Biochemist: What surface does this minibinder cover on its target, a bacterial restriction endonuclease?

Target: MKPLLQVRSINTDSLLDKIIEAIESVECKSYFSDHIGKSQSDQKEIVSRFQKAVCFSLANKITTAKWQLEYLPSTNARDSIDIFGQTESSVIAIELDKHRADQVAKKFVSRVAILPNTKVYFVSLCYPGTANMSKPETVKYFGYCSNLAQRMGNDYAGFSIE

Starting binder: QDPSDEKFQKLLDGFEDIAKSADKNFNESTKKAFQSFFNAFDSFFDDDDDDDDDFDFDDFFDFFFFLRQ

This is the structural model for those sequences.
Amino acid sequence: MKPLLQVRSINTDSLLDKIIEAIESVECKSYFSDHIGKSQSDQKEIVSRFQKAVCFSLANKITTAKWQLEYLPSTNARDSIDIFGQTESSVIAIELDKHRADQVAKKFVSRVAILPNTKVYFVSLCYPGTANMSKPETVKYFGYCSNLAQRMGNDYAGFSIE
Amino acid sequence: QDPSDEKFQKLLDGFEDIAKSADKNFNESTKKAFQSFFNAFDSFFDDDDDDDDDFDFDDFFDFFFFLRQ
Repeated sequence: MKPLLQVRSINTDSLLDKIIEAIESVECKSYFSDHIGKSQSDQKEIVSRFQKAVCFSLANKITTAKWQLEYLPSTNARDSIDIFGQTESSVIAIELDKHRADQVAKKFVSRVAILPNTKVYFVSLCYPGTANMSKPETVKYFGYCSNLAQRMGNDYAGFSIE
Repeated sequence: QDPSDEKFQKLLDGFEDIAKSADKNFNESTKKAFQSFFNAFDSFFDDDDDDDDDFDFDDFFDFFFFLRQ
């Protein structure tokens, strides 16, 4: 089981292609087969291990970027970006969430607002949540984020894990 | 067409306008516009999940203007 690309921005972009390839190559079955039945603390640990695996794949595929986990935009910030990459001319922000359209959208607009004056590659990487969390609704919001990213000169990819 | 989808797209159009204005001239007016946008954006969603790891604009907003300088 691997992350499934649901939406991407339509611009041809070689770095976006590499980001997508790196994420699509990560095996997910061992992380998300039964995680919902665990405590919140255990679920956070599972997501943390998966986040590291994704970052490792990105770092191996994209050697021209500096990669950081749980990136704090300021030493006083209480909010971190799950996986953050920096190239000479761009930044890459990857956020892991359950299938929650509200969290996807909120993180997208906040990261676009905070990272000005550079090209932003934003990735939503969603994993299974509870039964009331809608994958179809989340994928619809990937479309809204992708359209806005394109209008602003940025790039977007949205992934789902079954 | 779902009317909430159209309302959300209009909300994102407003964000785009604020962000373009901020890239050109980041001042007290654009700071207030971002604050108003984030409040309206947050109010659009029904938040019935009690996960304490949820993203919270209030936590984000305290440092946002520092980072844009």

Structural biologist: Mostly helices, where target Val109, Ala113, Ile114, Tyr141, Tyr144 and Leu148 form a hydrophobic patch bordered by Arg78, Lys106 and Arg151. Every structure and outcome here is a computed prediction, not a laboratory measurement.

Biochemist: Does aspartate in place of binder Phe63 leave binding unchanged?

Structural biologist: Yes, essentially unchanged, by prediction. Aspartate keeps the ring's contact with target Ala77 and hydrogen-bonds to Arg78's backbone, so the ring seems dispensable. The starting design remains the incumbent, our best so far.

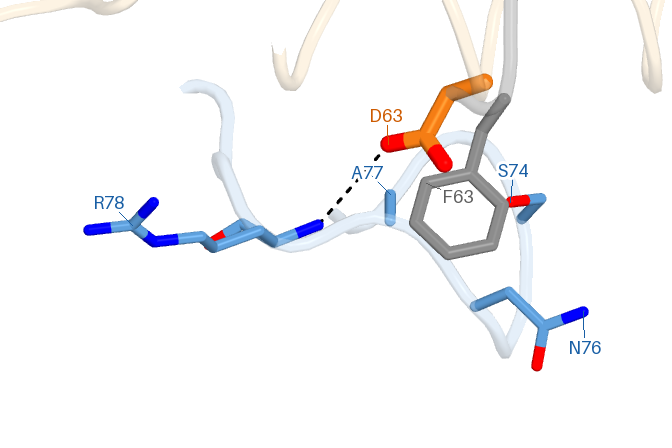
Aspartate (orange) in place of Phe63 (gray), near target Ala77 and Arg78 (blue). Only one of the repeated predictions is pictured each time, with dashes for its possible hydrogen bonds; the discussion ignores those that don't recur across predictions.

Biochemist: Sort this mutant as stronger, weaker or unchanged: leucine in place of Gln9, tyrosine of Asp48, glutamine of Phe63 and leucine of Phe64.

Structural biologist: Stronger, as modelled, making it the incumbent. Asp48 had no steady partner, whereas tyrosine lies against target Ala101 and Asp102 and hydrogen-bonds to Glu137. Glutamine adds a hydrogen bond to target Ser74, and the leucines preserve contacts with Tyr144, Ala113 and Ile114. The broader interface may help, but no swap is isolated.

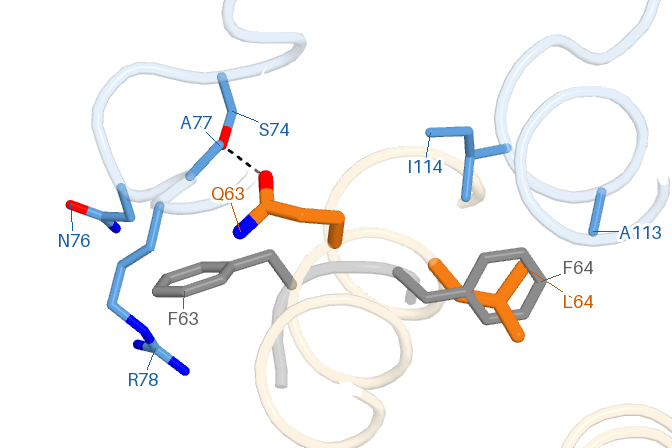
Glutamine and leucine in place of Phe63 and Phe64, near target Ser74, Ala77 and Ile114.

Biochemist: Do glutamine in place of Phe41, aspartate of Phe57 and valine of Leu64 give better affinity than the incumbent's?

Structural biologist: No, far poorer predicted affinity, with no reliable placement of the binder. Phe41 covered target Ala105, Lys106 and Val109, Leu64 met target Ala113 and Ile114, and Phe57 made little contact. Shedding hydrophobic surface is a plausible cause.

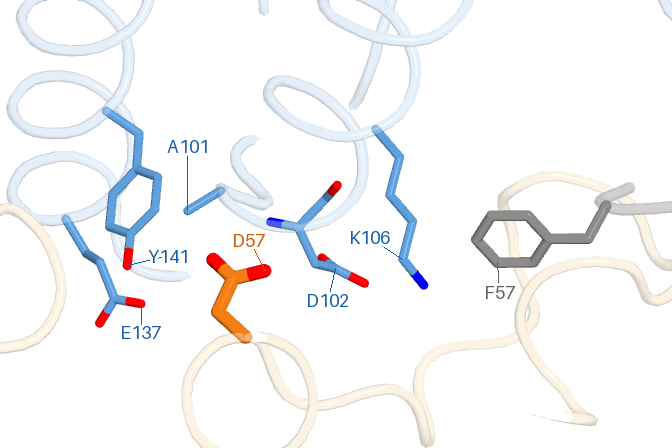
Aspartate in place of Phe57, overlaid on the incumbent's pose, with target Asp102 and Lys106.

Biochemist: What is your best estimate for glutamate in place of Asp51: does it strengthen, weaken or preserve binding?

Structural biologist: Preserves it, by this estimate. Neither acid holds a steady target contact from this loop position, and the incumbent stays.

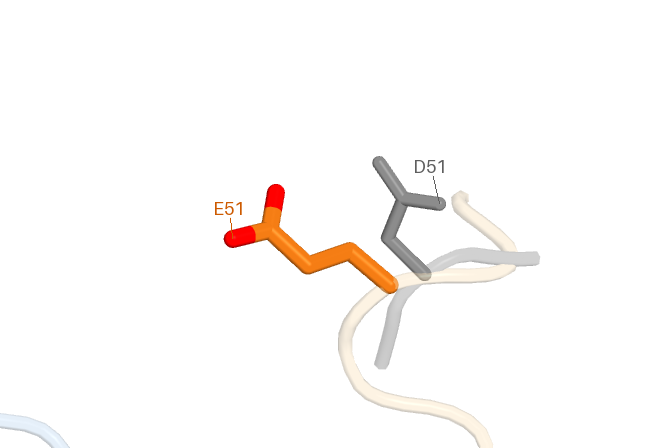
Glutamate in place of Asp51, with no target residue close enough to draw.

Biochemist: Verdict on isoleucine in place of Phe34, tryptophan of Asp49, histidine of Asp54 and glutamate of Phe60?

Structural biologist: Detrimental, in the prediction. Phe60 rested on target Ser110, Ala113 and Ile114; glutamate instead pairs with Arg111 but approaches the like-charged Asp79. Isoleucine only grazes target Ala113, and histidine touches little. Lost packing probably outweighs the tryptophan's new contacts around target Arg100 and Met133.

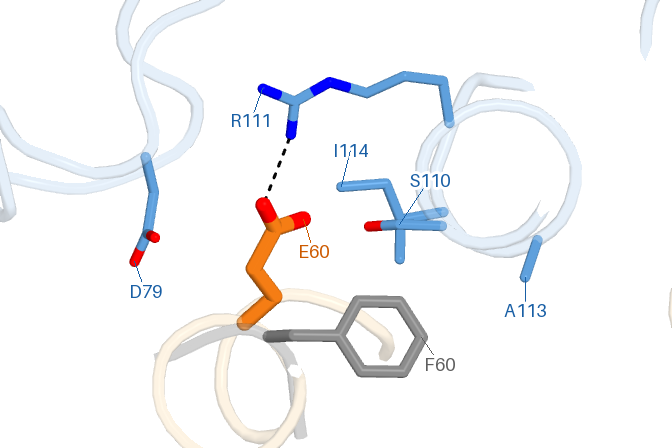
Glutamate in place of Phe60, near target Asp79, Arg111 and Ile114.

Biochemist: Should histidine in place of Phe8, with asparagines in place of Asp23 and Asp53, count as a gain-of-binding mutant?

Structural biologist: No, predicted binding falls sharply, and no dependable arrangement emerges. Phe8 sat against target Ala105, Tyr141 and Tyr144, a site that may suit polar histidine poorly. Asparagine also cannot reproduce Asp53's salt bridge to target Lys106.

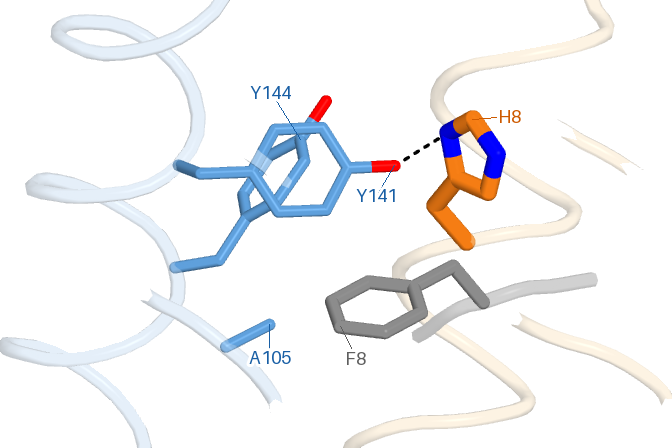
Histidine in place of Phe8, with target Ala105, Tyr141 and Tyr144.

Biochemist: Does glutamate in place of Asp49 leave binding unchanged?

Structural biologist: Yes, about unchanged, as computed. Aspartate skimmed target Arg100; glutamate hydrogen-bonds to Arg100, Thr130 and Asn132. Such bonds may merely replace bonds to water. The incumbent stands.

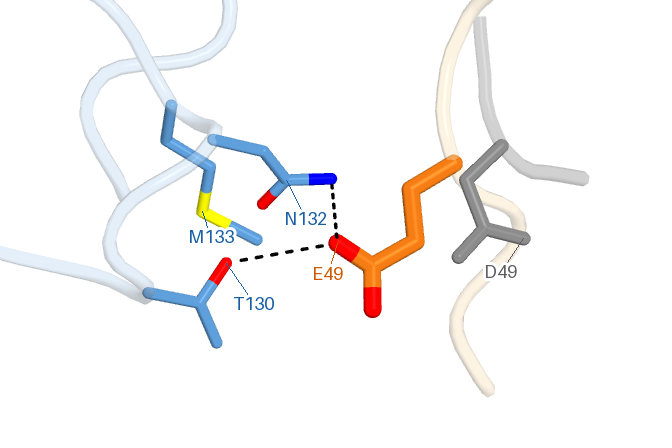
Glutamate in place of Asp49, near target Thr130, Asn132 and Met133.

Biochemist: Stronger, weaker or no change: lysine in place of Phe8, arginine of Phe37 and tyrosine of Phe55?

Structural biologist: Weaker, by prediction. Lysine pairs with target Glu137 but gives up Ala105 and Tyr144, while arginine abandons Val109. Binder Phe15 loses packing too. The tyrosine's new hydrogen bonds to target Ser110 and Arg111 apparently cannot compensate.

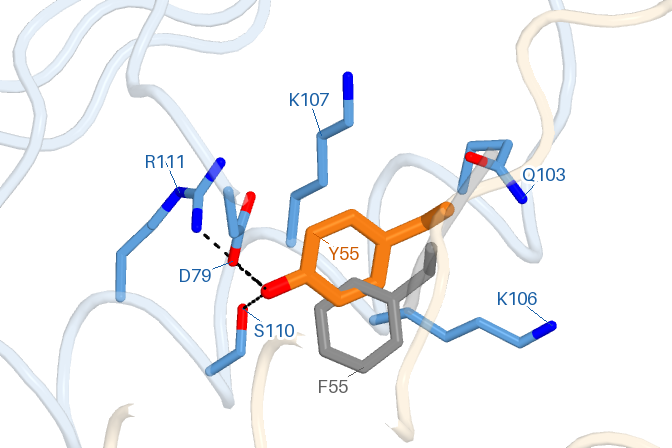
Tyrosine in place of Phe55, near target Asp79, Ser110 and Arg111.

Biochemist: Do glutamate in place of Asp49 and tyrosines in place of Phe57 and Arg68 improve on the incumbent's affinity?

Structural biologist: Yes, better predicted affinity, and all three carry forward. The contacts don't explain it: binder positions 49 and 57 still just brush the target, and Tyr68 loses the arginine's hold on target Ala113 and Pro116.

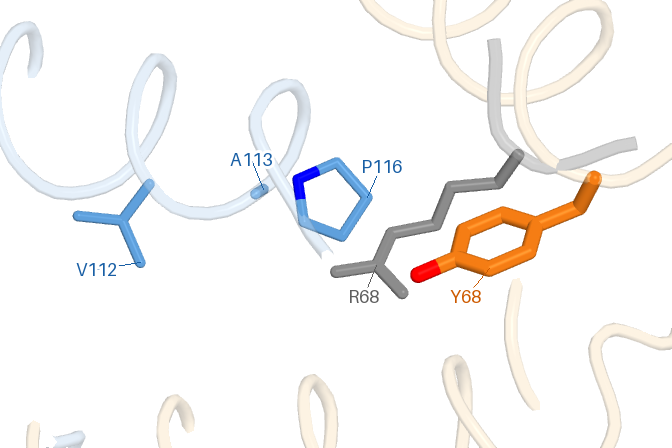
Tyrosine in place of Arg68, with target Ala113 and Pro116.

Biochemist: Your best estimate for phenylalanine in place of Asp23, isoleucine of Phe38, leucine of Phe41 and glutamine of Asp51?

Structural biologist: They weaken binding, by this estimate. The new ring reaches target Pro116 and Met152, but isoleucine loses Val109 and Ser110, leucine loses Ala105, and glutamine drops a salt bridge to Arg100. The smaller hydrophobic side chains may lack the necessary reach.

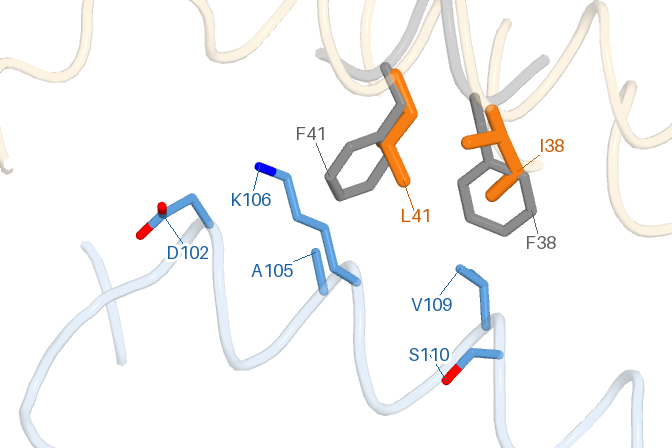
Isoleucine and leucine in place of Phe38 and Phe41, with target Ala105, Lys106 and Val109.

Biochemist: Verdict on alanine in place of Leu67?

Structural biologist: Beneficial, as modelled, so this becomes the incumbent. Alanine keeps the leucine's contact with target Ile114 and adds Pro116, while binder Phe15 regains target Leu148. Perhaps the smaller side chain lets the helices settle more snugly.

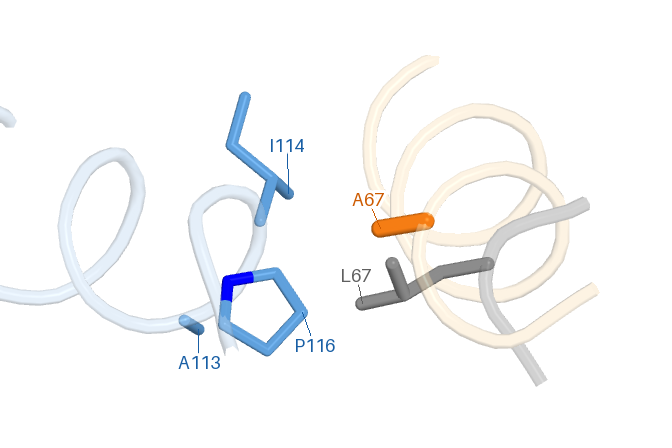
Alanine in place of Leu67, near target Ile114 and Pro116.

Biochemist: Is it a gain-of-binding mutant with glycine in place of Phe8, asparagine of Leu9 and leucine of Phe60?

Structural biologist: No, a large loss is predicted, and the binder's position becomes uncertain. The old side chains covered target Tyr141 and Tyr144 on one side and Ser110, Ala113 and Ile114 on the other. Both areas probably suffer, and glycine may also loosen the first helix.

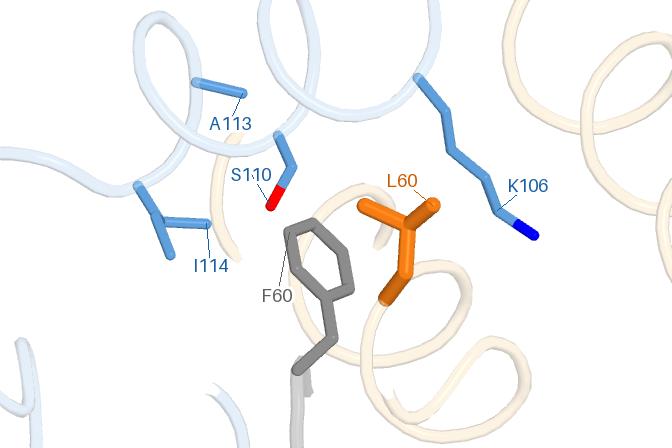
Leucine in place of Phe60, with target Ser110, Ala113 and Ile114.

Biochemist: Do tyrosine in place of Leu9, methionine of Phe44, histidine of Asp53 and glutamate of Asp56 leave binding unchanged?

Structural biologist: No, modelled binding drops steeply. Tyrosine still meets target Tyr144, but methionine loses a faint touch on Tyr141, histidine forfeits the hydrogen bond to Gln103, and glutamate loses the salt bridge to Arg78. Those loop contacts may matter, though the blame can't be separated.

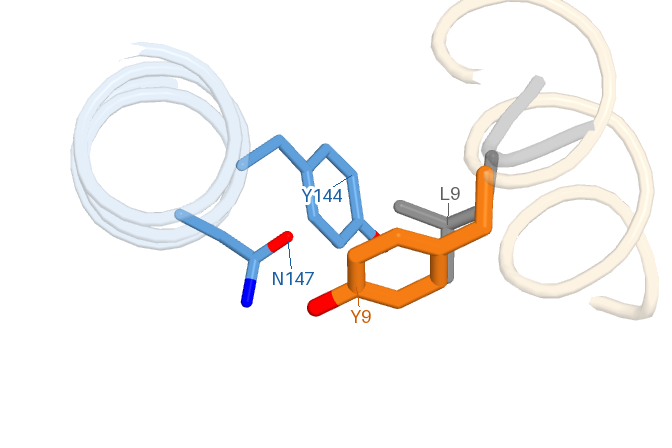
Tyrosine in place of Leu9, near target Tyr144 and Asn147.

Biochemist: Which bin for leucine in place of Phe45: stronger, weaker or no change?

Structural biologist: A far weaker binder, by prediction. Phenylalanine spanned target Asp102 and Tyr141, whereas leucine reaches only Asp102. Binder Asp5 and Tyr57 also lose hydrogen bonds. Since this swap comes alone, it suggests that hydrophobicity is insufficient here without the ring's size and shape.

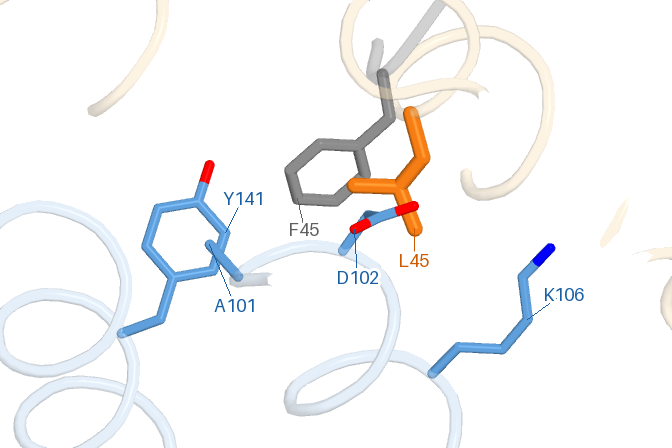
Leucine in place of Phe45, with target Asp102 and Tyr141.

Biochemist: Do methionine in place of Phe15, valine of Phe37, glutamate of Phe41 and histidine of Phe55 give better affinity?

Structural biologist: No, much poorer expected affinity, with no trustworthy complex to inspect. Phe15 nestled among target Val109, Val112, Ala113, Leu148 and Met152, and the other rings covered Ala105, Lys106, Val109 and Ser110. Smaller or polar replacements probably dismantle that core.

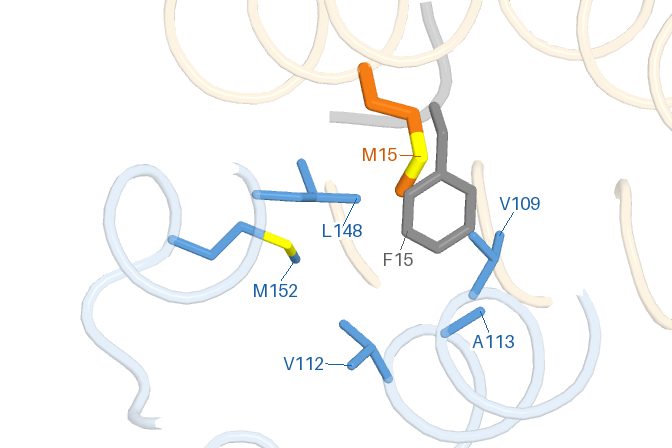
Methionine in place of Phe15, with target Val109, Leu148 and Met152.

Biochemist: Would you estimate that tyrosine in place of Leu12, leucine of Asp53, tyrosine of Asp59 and arginine of Ala67 strengthen, weaken or preserve binding?

Structural biologist: Weaken it greatly, by this estimate. Tyr12 reaches beyond the leucine's partners to target Ala105, Phe108 and Val109, and arginine bonds to the backbone around Ala113. However, the aspartates' hydrogen bonds to target Gln103, Arg78 and Asp79 disappear. The added bulk may disturb the fit despite making new contacts.

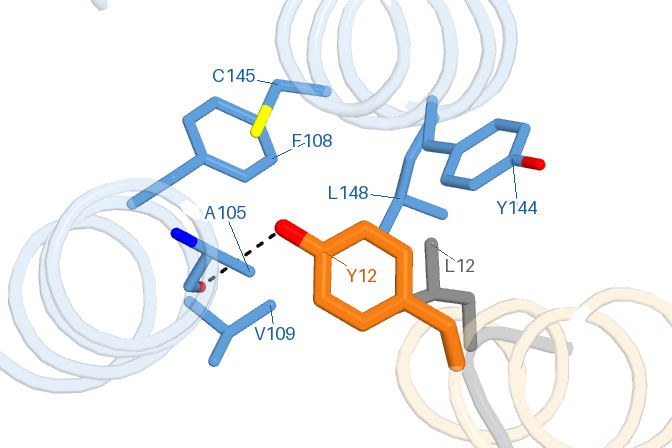
Tyrosine in place of Leu12, near target Ala105, Phe108 and Tyr144.

Biochemist: Verdict on tyrosine in place of Leu12, valine of Phe15, serine of Phe45 and arginine of Asp56?

Structural biologist: Strongly detrimental, as computed, and the binder shifts. Tyrosine retains target Tyr144 and Leu148, but valine keeps only Val109, serine loses Tyr141, and arginine pairs with Asp79 instead of Arg78. Removing both rings is the likeliest cause, consistent with the leucine result at binder position 45.

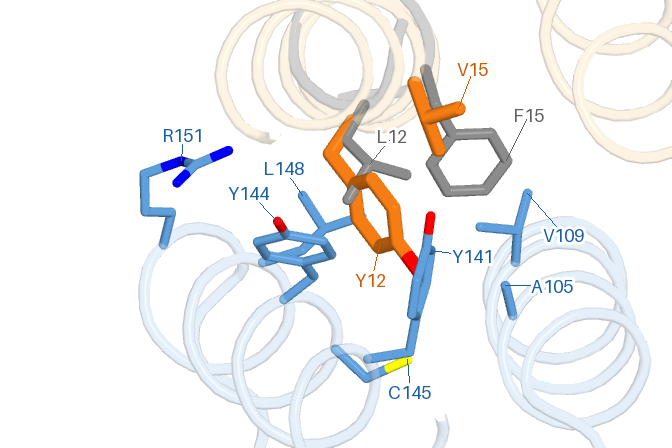
Tyrosine and valine in place of Leu12 and Phe15, with target Val109, Tyr144 and Leu148.

Biochemist: Which design is best overall?

Structural biologist: The incumbent carrying Leu9, Tyr48, Glu49, Tyr57, Gln63, Leu64, Ala67 and Tyr68, predicted to bind far better than the start, with a confidently modelled interface.

Its sequence: QDPSDEKFLKLLDGFEDIAKSADKNFNESTKKAFQSFFNAFDSFFDDYEDDDDDFDYDDFFDQLFFAYQ

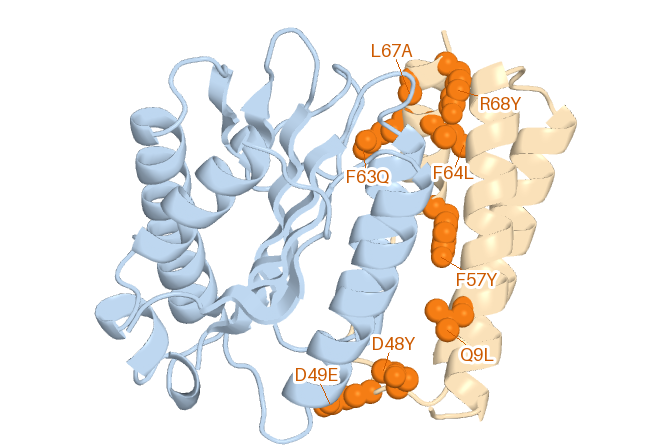
The final complex, with the target pale blue, the binder pale orange and side chains differing from the start as orange spheres.

Biochemist: So what does this target want from a binder?

Structural biologist: The predictions favor an aromatic core. Binder Phe45, against target Tyr141, has the clearest support. Combined swaps also argue for keeping Phe8 by target Tyr144, Phe15 between target Val109 and Leu148, Phe37, Phe38 and Phe41 along the helix bearing target Lys106, and Phe60 on target Ile114.

Around that core, they favor small alanine at binder position 67 and accommodate leucines at 9, 12 and 64, tyrosine at 48 and a polar residue at 63. The best design also keeps acids facing target Arg78, Lys106 and Arg151, and binder Asp53 by target Gln103. The predictions disfavor shrinking or charging the core rings, and extra contacts elsewhere do not make up for their loss in these mutants.